# Tuning a minibinder against a flavodoxin domain-containing protein

The target, a flavodoxin domain-containing protein from Eubacteriales (possibly a single domain of it): MSTLILYSTKSGASQECAELLANKITDCVVCDIKNSTLKIESFDTIIIGSGVRMGKLYKPVISFIRENTTLLLSKQFAIYLCNAYPNTFQKVIEKNIPQELIKHSICIKSFGGKPPFTSPQNSDWIMKVNIDTFVNEVTHIV

The starting design, a 90-residue minibinder: MKLTKEELKELLQEALEMFEKLKEIVKKRARNSKDSDKKKNYRKYLKEIEDQIEALREFLASNGFDPDDYQDVLAEVRFYIEELKRALKQ

A model of the two together, with the target as the first chain:
């Protein structure tokens, strides 16, 4: 079973989480969604990762979902958010992702968010239980 | 007691102005710092502030959101402003 992780990041948080997922998922490719020339139809599972600002997923993710909804509905699909301000998680999901794709999704989780004005940086922001649950749900389908 | 959409927009405009002021402070610190690690941190803060300003301007330019969305964004922006102020006191 082949898995593609497409991420969009501004702070690095979504990329860091994509790499953690790839270390736990066999047969997995990670790519920045803006730089991807990969044919997503050749993968069994598509995972999308995005940060959130002002209630919105990042534009490359929104554009990708809009342009590929039908193909994503034919795949196993999951999405994660890296949101430093977590209080709006449910609204962000409902307002940014088409309802049919929400229903189709194996898993939608927040992995936490990198505090933007912290020095020095560390990984205490990561919701490790949510990552482990996400990996379990994505890898135990069938 | 809920604020109107117009009152919330005014508060967001004030928050945007505060971000602009804090951006100038961070610019000065990035330029003037002799410690390369601090300079790197201030440049990282500056990029984050610029991204927040852009996102807030885009939100304010759109009129497709309801008043509850404006309240949520105001709370988010104020949270980040306070975090930045805290970081600059260190």
């Amino acid at each position: 079973m082949s898995t593609l992780i497409l991420y969009s990041t501004k702070s690095g948080a979504s990329q860091e989480c994509a790499e953690l997922l790839a270390n736990k998922i066999t047969d997995c490719v990670v790519c920045d969604i803006k730089n991807s020339t990969l044919k997503i139809e050749s993968f069994d599972t598509i995972i999308i990762g995005s940060g959130v600002r002002m209630g919105k997923l990042y534009k490359p993710v929104i554009s990708f979902i809009r342009e590929n909804t039908t193909l994503l509905l034919s795949k196993q699909f999951a999405i994660y958010l890296c949101n430093a301000y977590p209080n709006t998680f449910q609204k962000v999901i409902e307002k940014n992702i088409p309802q049919e794709l929400i229903k189709h999704s194996i898993c939608i989780k927040s992995f936490g968010g990198k505090p933007p004005f912290t020095s020095p940086q560390n990984s205490d922001w990561i919701m490790k239980v949510n990552i482990d649950t996400f990996v379990n749900e994505v890898t135990h389908i069938v | 007691m809920k604020l109107t959409k117009e009152e919330l927009k005014e508060l967001l405009q004030e928050a945007l102005e505060m971000f602009e002021k804090l951006k100038e402070i961070v610019k000065k610190r990035a330029r003037n710092s002799k410690d390369s690690d601090k300079k790197k941190n201030y440049r990282k803060y500056l990029k984050e502030i610029e991204d927040q300003i852009e996102a807030l301007r885009e939100f304010l330019a759109s009129n497709g959101f309801d008043p509850d969305d404006y309240q949520d964004v105001l709370a988010e922006v104020r949270f980040y402003i306070e975090e930045l102020k805290r970081a600059l006191k260190q």

The site consists mostly of target loops, which present M54, Y85, P115, P116 and F117 alongside polar T88, T118, S119 and Q121. Target K10, R53, K91 and K95 add positive charge. The binder faces this surface with its second and third helices. All structures, and all judgments of whether a swap strengthens, weakens or maintains binding, are computed rather than measured.

## Round 1: F59I and V77Y

The F59I and V77Y swaps seem to hurt predicted binding. In binder helix 2, F59 grazes target M54, whereas isoleucine finds no lasting partner. In helix 3, position 77 rests against the same methionine as either valine or tyrosine. The larger ring may fit awkwardly, but the swaps cannot be judged separately. The starting design remains the running best.

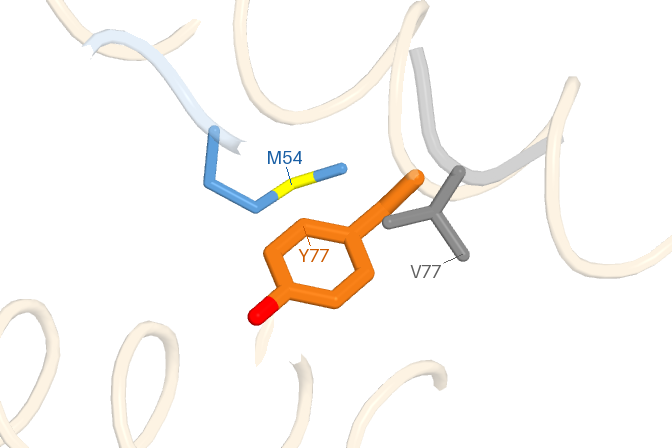
V77Y beside target M54, with the old side chain gray, the new one orange and the target blue. Here and below, any dashes link polar atoms that lie close in one sampled model; a bond that most other predictions lack is treated as absent in the text.

## Round 2: A55S

A55S has essentially no effect on predicted binding. This helix 2 position trades contact with target R53 for contact with target M54. Serine's added hydroxyl brings no evident advantage, so alanine stays.

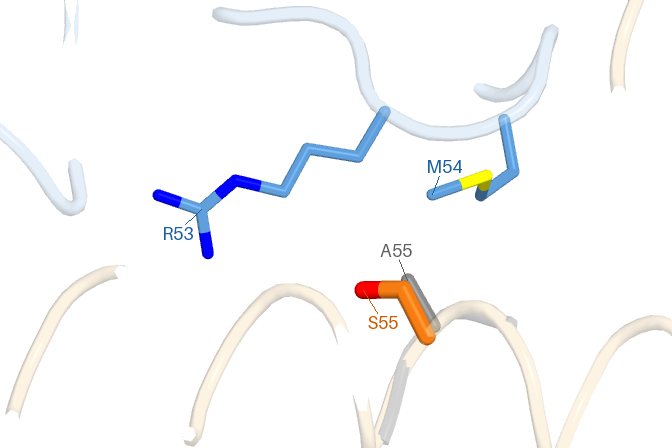
A55S with target R53 and M54.

## Round 3: Q52L and E83R

The variant carrying Q52L and E83R is predicted to associate more readily than the running best. In helix 2, binder Q52 only brushes target R53 and M54, while leucine settles against target F117. In helix 3, binder E83 hardly reaches that ring, while arginine lies against target P115 and hydrogen bonds to the backbone of target P116.

Binder E48 and D51 lose their salt bridges to target R53, so a closer grip on the loop around target F117 plausibly outweighs that cost. Both swaps are carried forward, with their separate contributions unresolved.

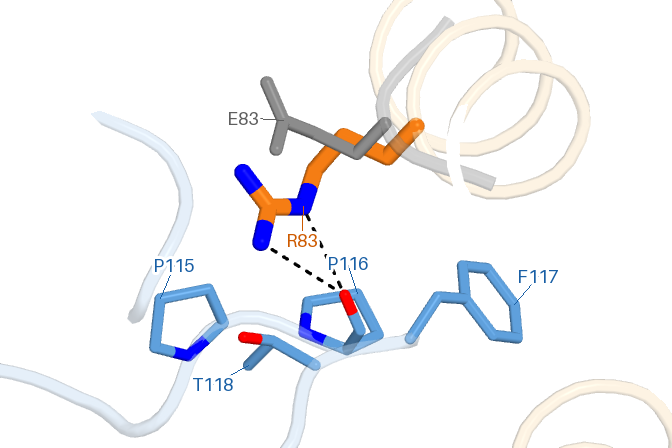
E83R with target P115, P116, F117 and T118.

## Round 4: F65L

F65L is predicted to be neutral for binding. Phenylalanine in this binder loop just skims target K95, and leucine makes no persistent contact, so there is probably little to lose. The running best is unchanged.

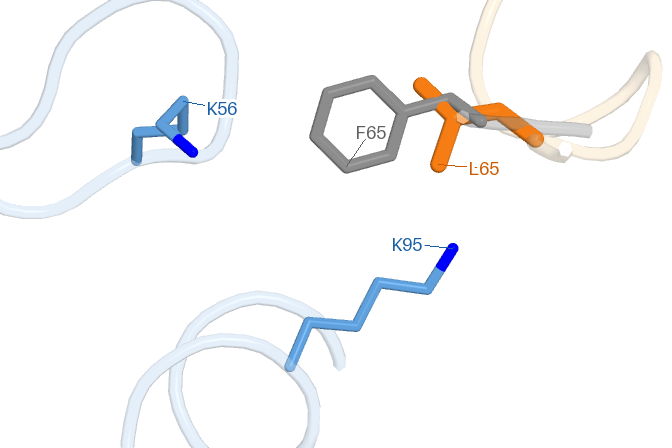
F65L with target K56 and K95.

## Round 5: E76D

The E76D swap appears to hurt modelled binding. From helix 3, glutamate lies against target M54 and Y85 and hydrogen bonds to the methionine's backbone. Aspartate keeps only the tyrosine contact. It has the same charge but is one methylene shorter, which suggests that reach matters here. Glutamate stays.

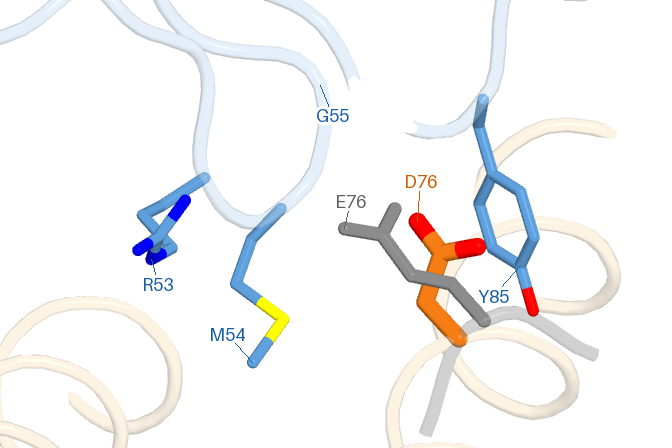
E76D with target R53, M54, G55 and Y85.

## Round 6: I49D

I49D sharply weakens predicted binding. Isoleucine in helix 2 sits against target F117, but the aspartate variant cannot be placed reliably on the target, leaving no new contacts to interpret. A likely cause is the cost of stripping water from a charged group beside a nonpolar ring. The swap is dropped.

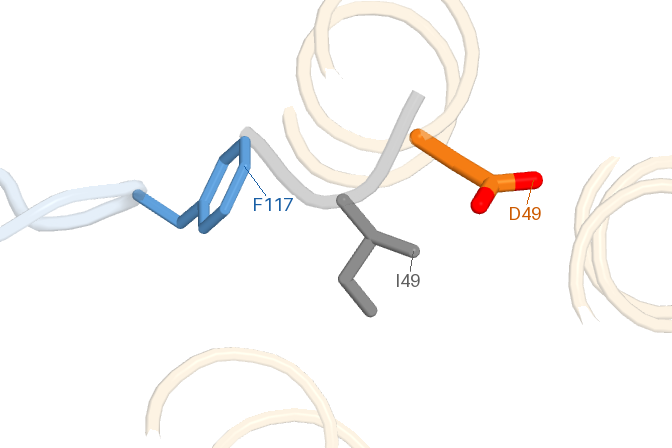
I49D with target F117.

## Round 7: I49V

The I49V variant is expected to associate more readily than the running best. Valine preserves the nonpolar contact with target F117 using one carbon fewer. Nearby, binder N41 gains packing against target S119, and binder Y45 hydrogen bonds to that serine's backbone. A smaller, still hydrophobic side chain may let the helix seat better against the loop. I49V joins the running best.

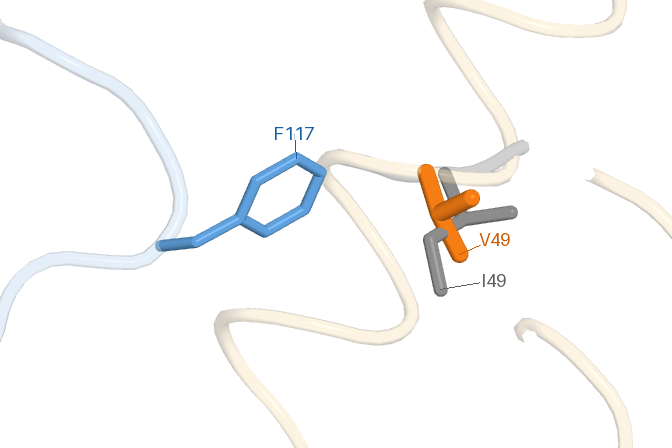
I49V with target F117.

## Round 8: E58D and Y80N

Together, E58D and Y80N are unfavorable for predicted binding. Binder position 58, in helix 2, switches its salt bridge from target K59 to target K56. In helix 3, binder Y80 spans target M54 and P116; asparagine keeps the proline contact and hydrogen bonds to target Y85 but leaves the methionine. Binder N41 also lets go of target S119. Lost aromatic packing may contribute, though either swap could be responsible. Neither is kept.

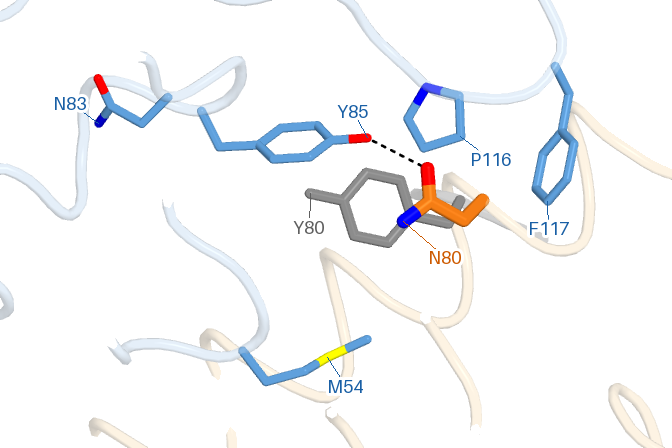
Y80N with target M54, Y85, P116 and their neighbors.

## Round 9: E48Q and E82S

The E48Q and E82S pair seems to hurt computed binding. Glutamine in helix 2 reproduces glutamate's contacts with target P116 and F117, including the backbone hydrogen bond. Binder position 82, in helix 3, has no stable target partner either way. These direct contacts do not explain the result, although binder Y45 and R83 lose hydrogen bonds to target S119 and T118, respectively. Both glutamates stay.

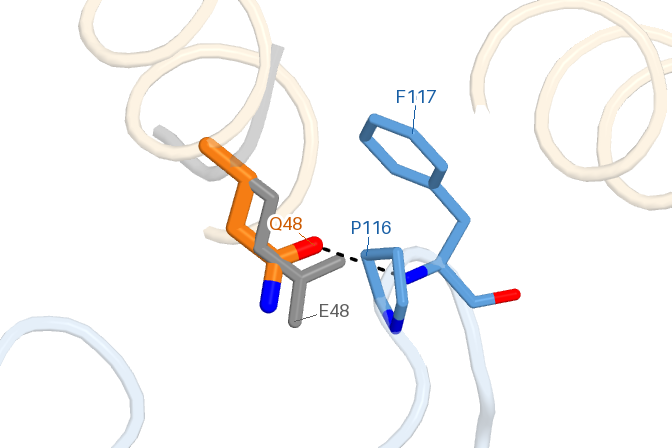
E48Q with target P116 and F117.

## Round 10: A55S

A55S, applied to the current running best, weakens predicted binding. As in round 2, its contact moves from target R53 to M54. This time other packing shifts too, with binder N41, D69 and R83 easing away from target S119, K95 and P116, respectively. A swap's effect evidently can depend on the surrounding sequence. Alanine is retained.

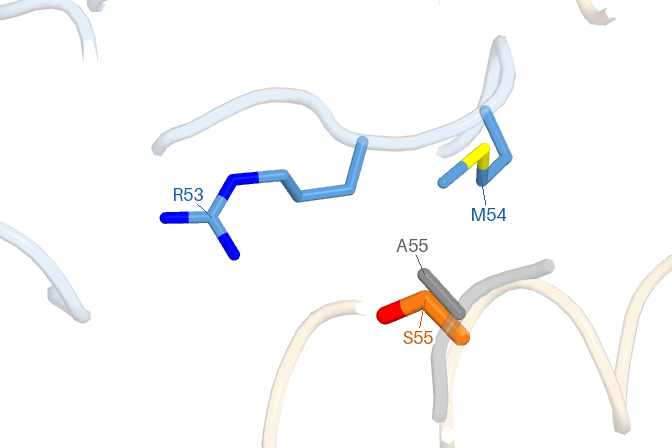
A55S beside target R53 and M54.

## Round 11: L52F and A75V

With L52F and A75V, the binder is predicted to associate less readily. Binder L52 touches target R53 and F117, whereas phenylalanine touches target R53 and M54. In helix 3, valine at position 75 firms up a marginal contact with target Y85, but binder E76 loses its packing against target M54. The extra bulk may redistribute contacts at the expense of useful ones. Both swaps are discarded.

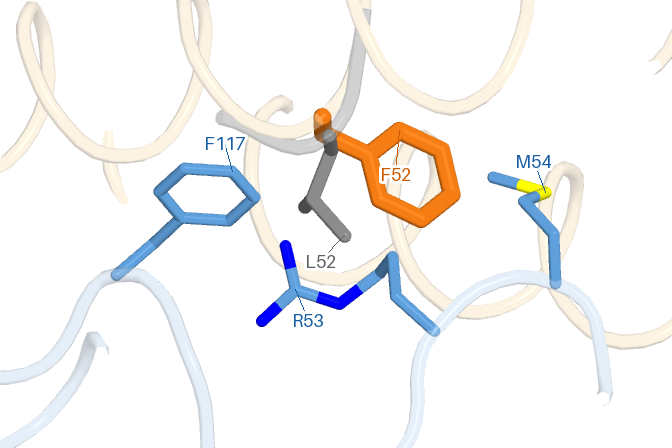
L52F with target R53, M54 and F117.

## Round 12: D66E and R83Q

D66E with R83Q is unfavorable for modelled binding. Binder loop position 66 gives up only a glancing contact with target K95. Binder R83, however, hydrogen bonds to target T118 and the P116 backbone, and glutamine scarcely reaches that loop. This is the more visible loss, but the pairing prevents assigning blame. The running best stands.

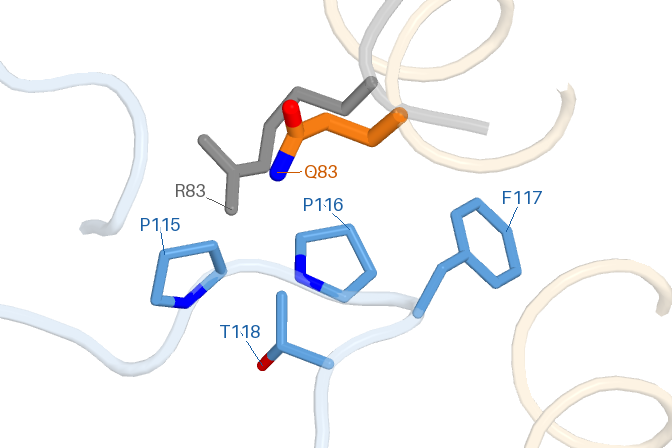
R83Q with target P115, P116, F117 and T118.

## Round 13: D72L and F79L

The D72L and F79L swaps seem to hurt predicted binding severely. Both lie in helix 3. Leucine at 72 still touches target T88 but cannot replace aspartate's salt bridge to target K91. Leucine at 79 still meets target Y85, now without an aromatic ring. Binder D66 and D69 pick up salt bridges to target K91, while binder N41 releases target S119. Losing the charge, the ring or both may shift the whole interface. Neither swap is kept.

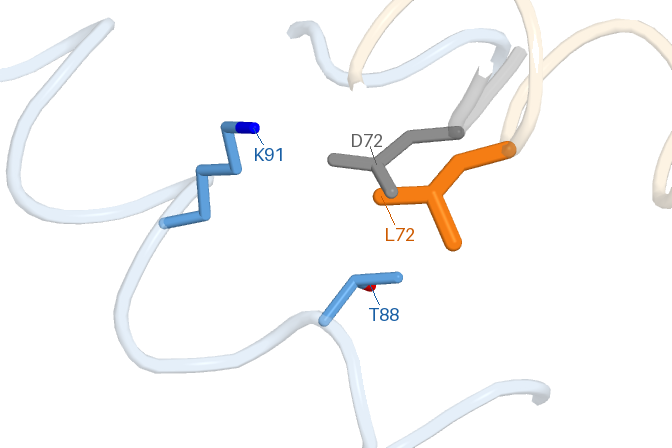
D72L with target T88 and K91.

## Round 14: K44R and F65N

K44R with F65N improves predicted binding. In helix 2, arginine keeps lysine's hydrogen bond to the target T118 backbone, bonds to target S119 as well, and leans against target Q121. Binder position 65 has no lasting target contact before or after. Arginine's broad, donor-rich tip is the likelier explanation, though an indirect effect of asparagine remains possible. Both swaps are carried forward.

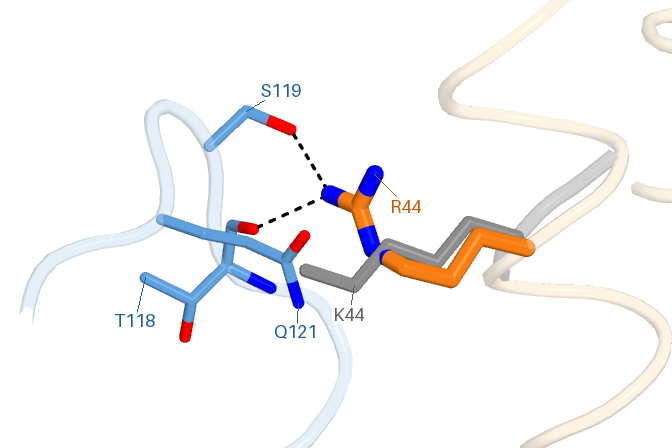
K44R with target T118, S119 and Q121.

## Round 15: R83L

The R83L variant is expected to associate about as readily as the running best. Leucine stays against target P116 but gives up arginine's hydrogen bonds and its contact with target P115. Those bonds thus appear dispensable when a nonpolar side chain covers the proline, something glutamine hardly does in round 12. Arginine stays.

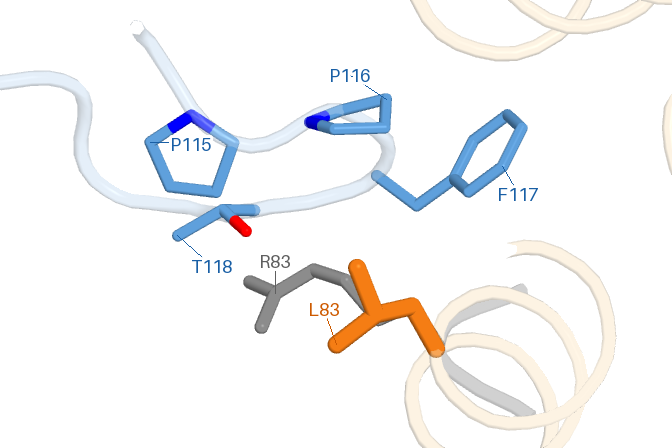
R83L with target P115, P116, F117 and T118.

## Round 16: Y80N and L84M

Y80N and L84M together are neutral for predicted binding. Asparagine loses tyrosine's packing against target M54 and P116, while binder position 84, also in helix 3, meets target F117 as either leucine or methionine. New contacts elsewhere, including a salt bridge from binder E54 to target K10, may compensate. Read alongside round 8, this suggests that the tyrosine is replaceable in some settings. Neither swap is adopted.

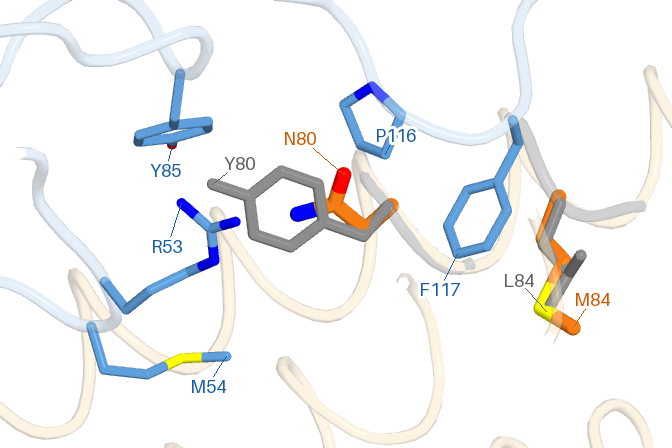
Y80N and L84M with target R53, M54, Y85, P116 and F117.

## What this target wants

The best design overall carries K44R, I49V, Q52L, F65N and E83R, and is predicted to bind far better than the start.

Its sequence: MKLTKEELKELLQEALEMFEKLKEIVKKRARNSKDSDKKKNYRRYLKEVEDLIEALREFLASNGNDPDDYQDVLAEVRFYIERLKRALKQ

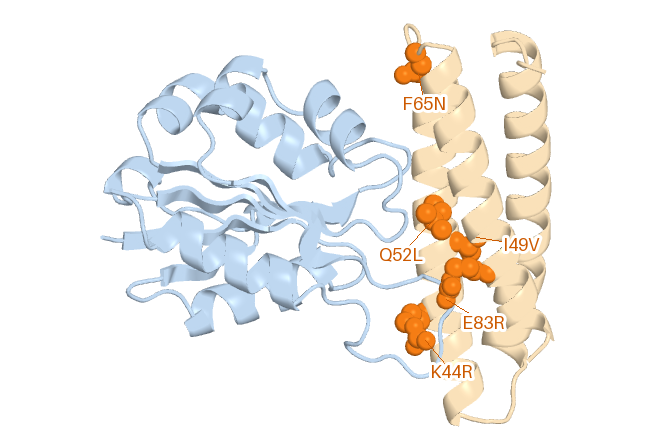
The final complex, with the target pale blue, the binder pale orange and side chains that differ from the start as orange spheres.

The predictions favor a nonpolar cradle for target F117, built from binder Y45, V49, L52, L84 and A87. Position 49 gives the clearest lesson, preferring valine to isoleucine and strongly disfavoring aspartate. Around the cradle, binder N41, R44, Y45, E48 and R83 hydrogen bond to the same target loop, although leucine serves about equally well at 83.

Target M54 and Y85 are covered by binder A55, V73, V77, F79 and Y80, with a glutamate at 76 long enough to reach the target backbone. Acidic binder D66, D69 and D72 complement the patch formed by target K91 and K95.

The predictions argue against shortening binder E76, introducing serine at 55 and, especially, replacing D72 and F79 together with leucines. Bulky aromatics at binder positions 52 and 77 also fare poorly, though only paired swaps test them. Overall, they favor compact hydrophobic side chains at the center and polar ones with enough reach at the rim.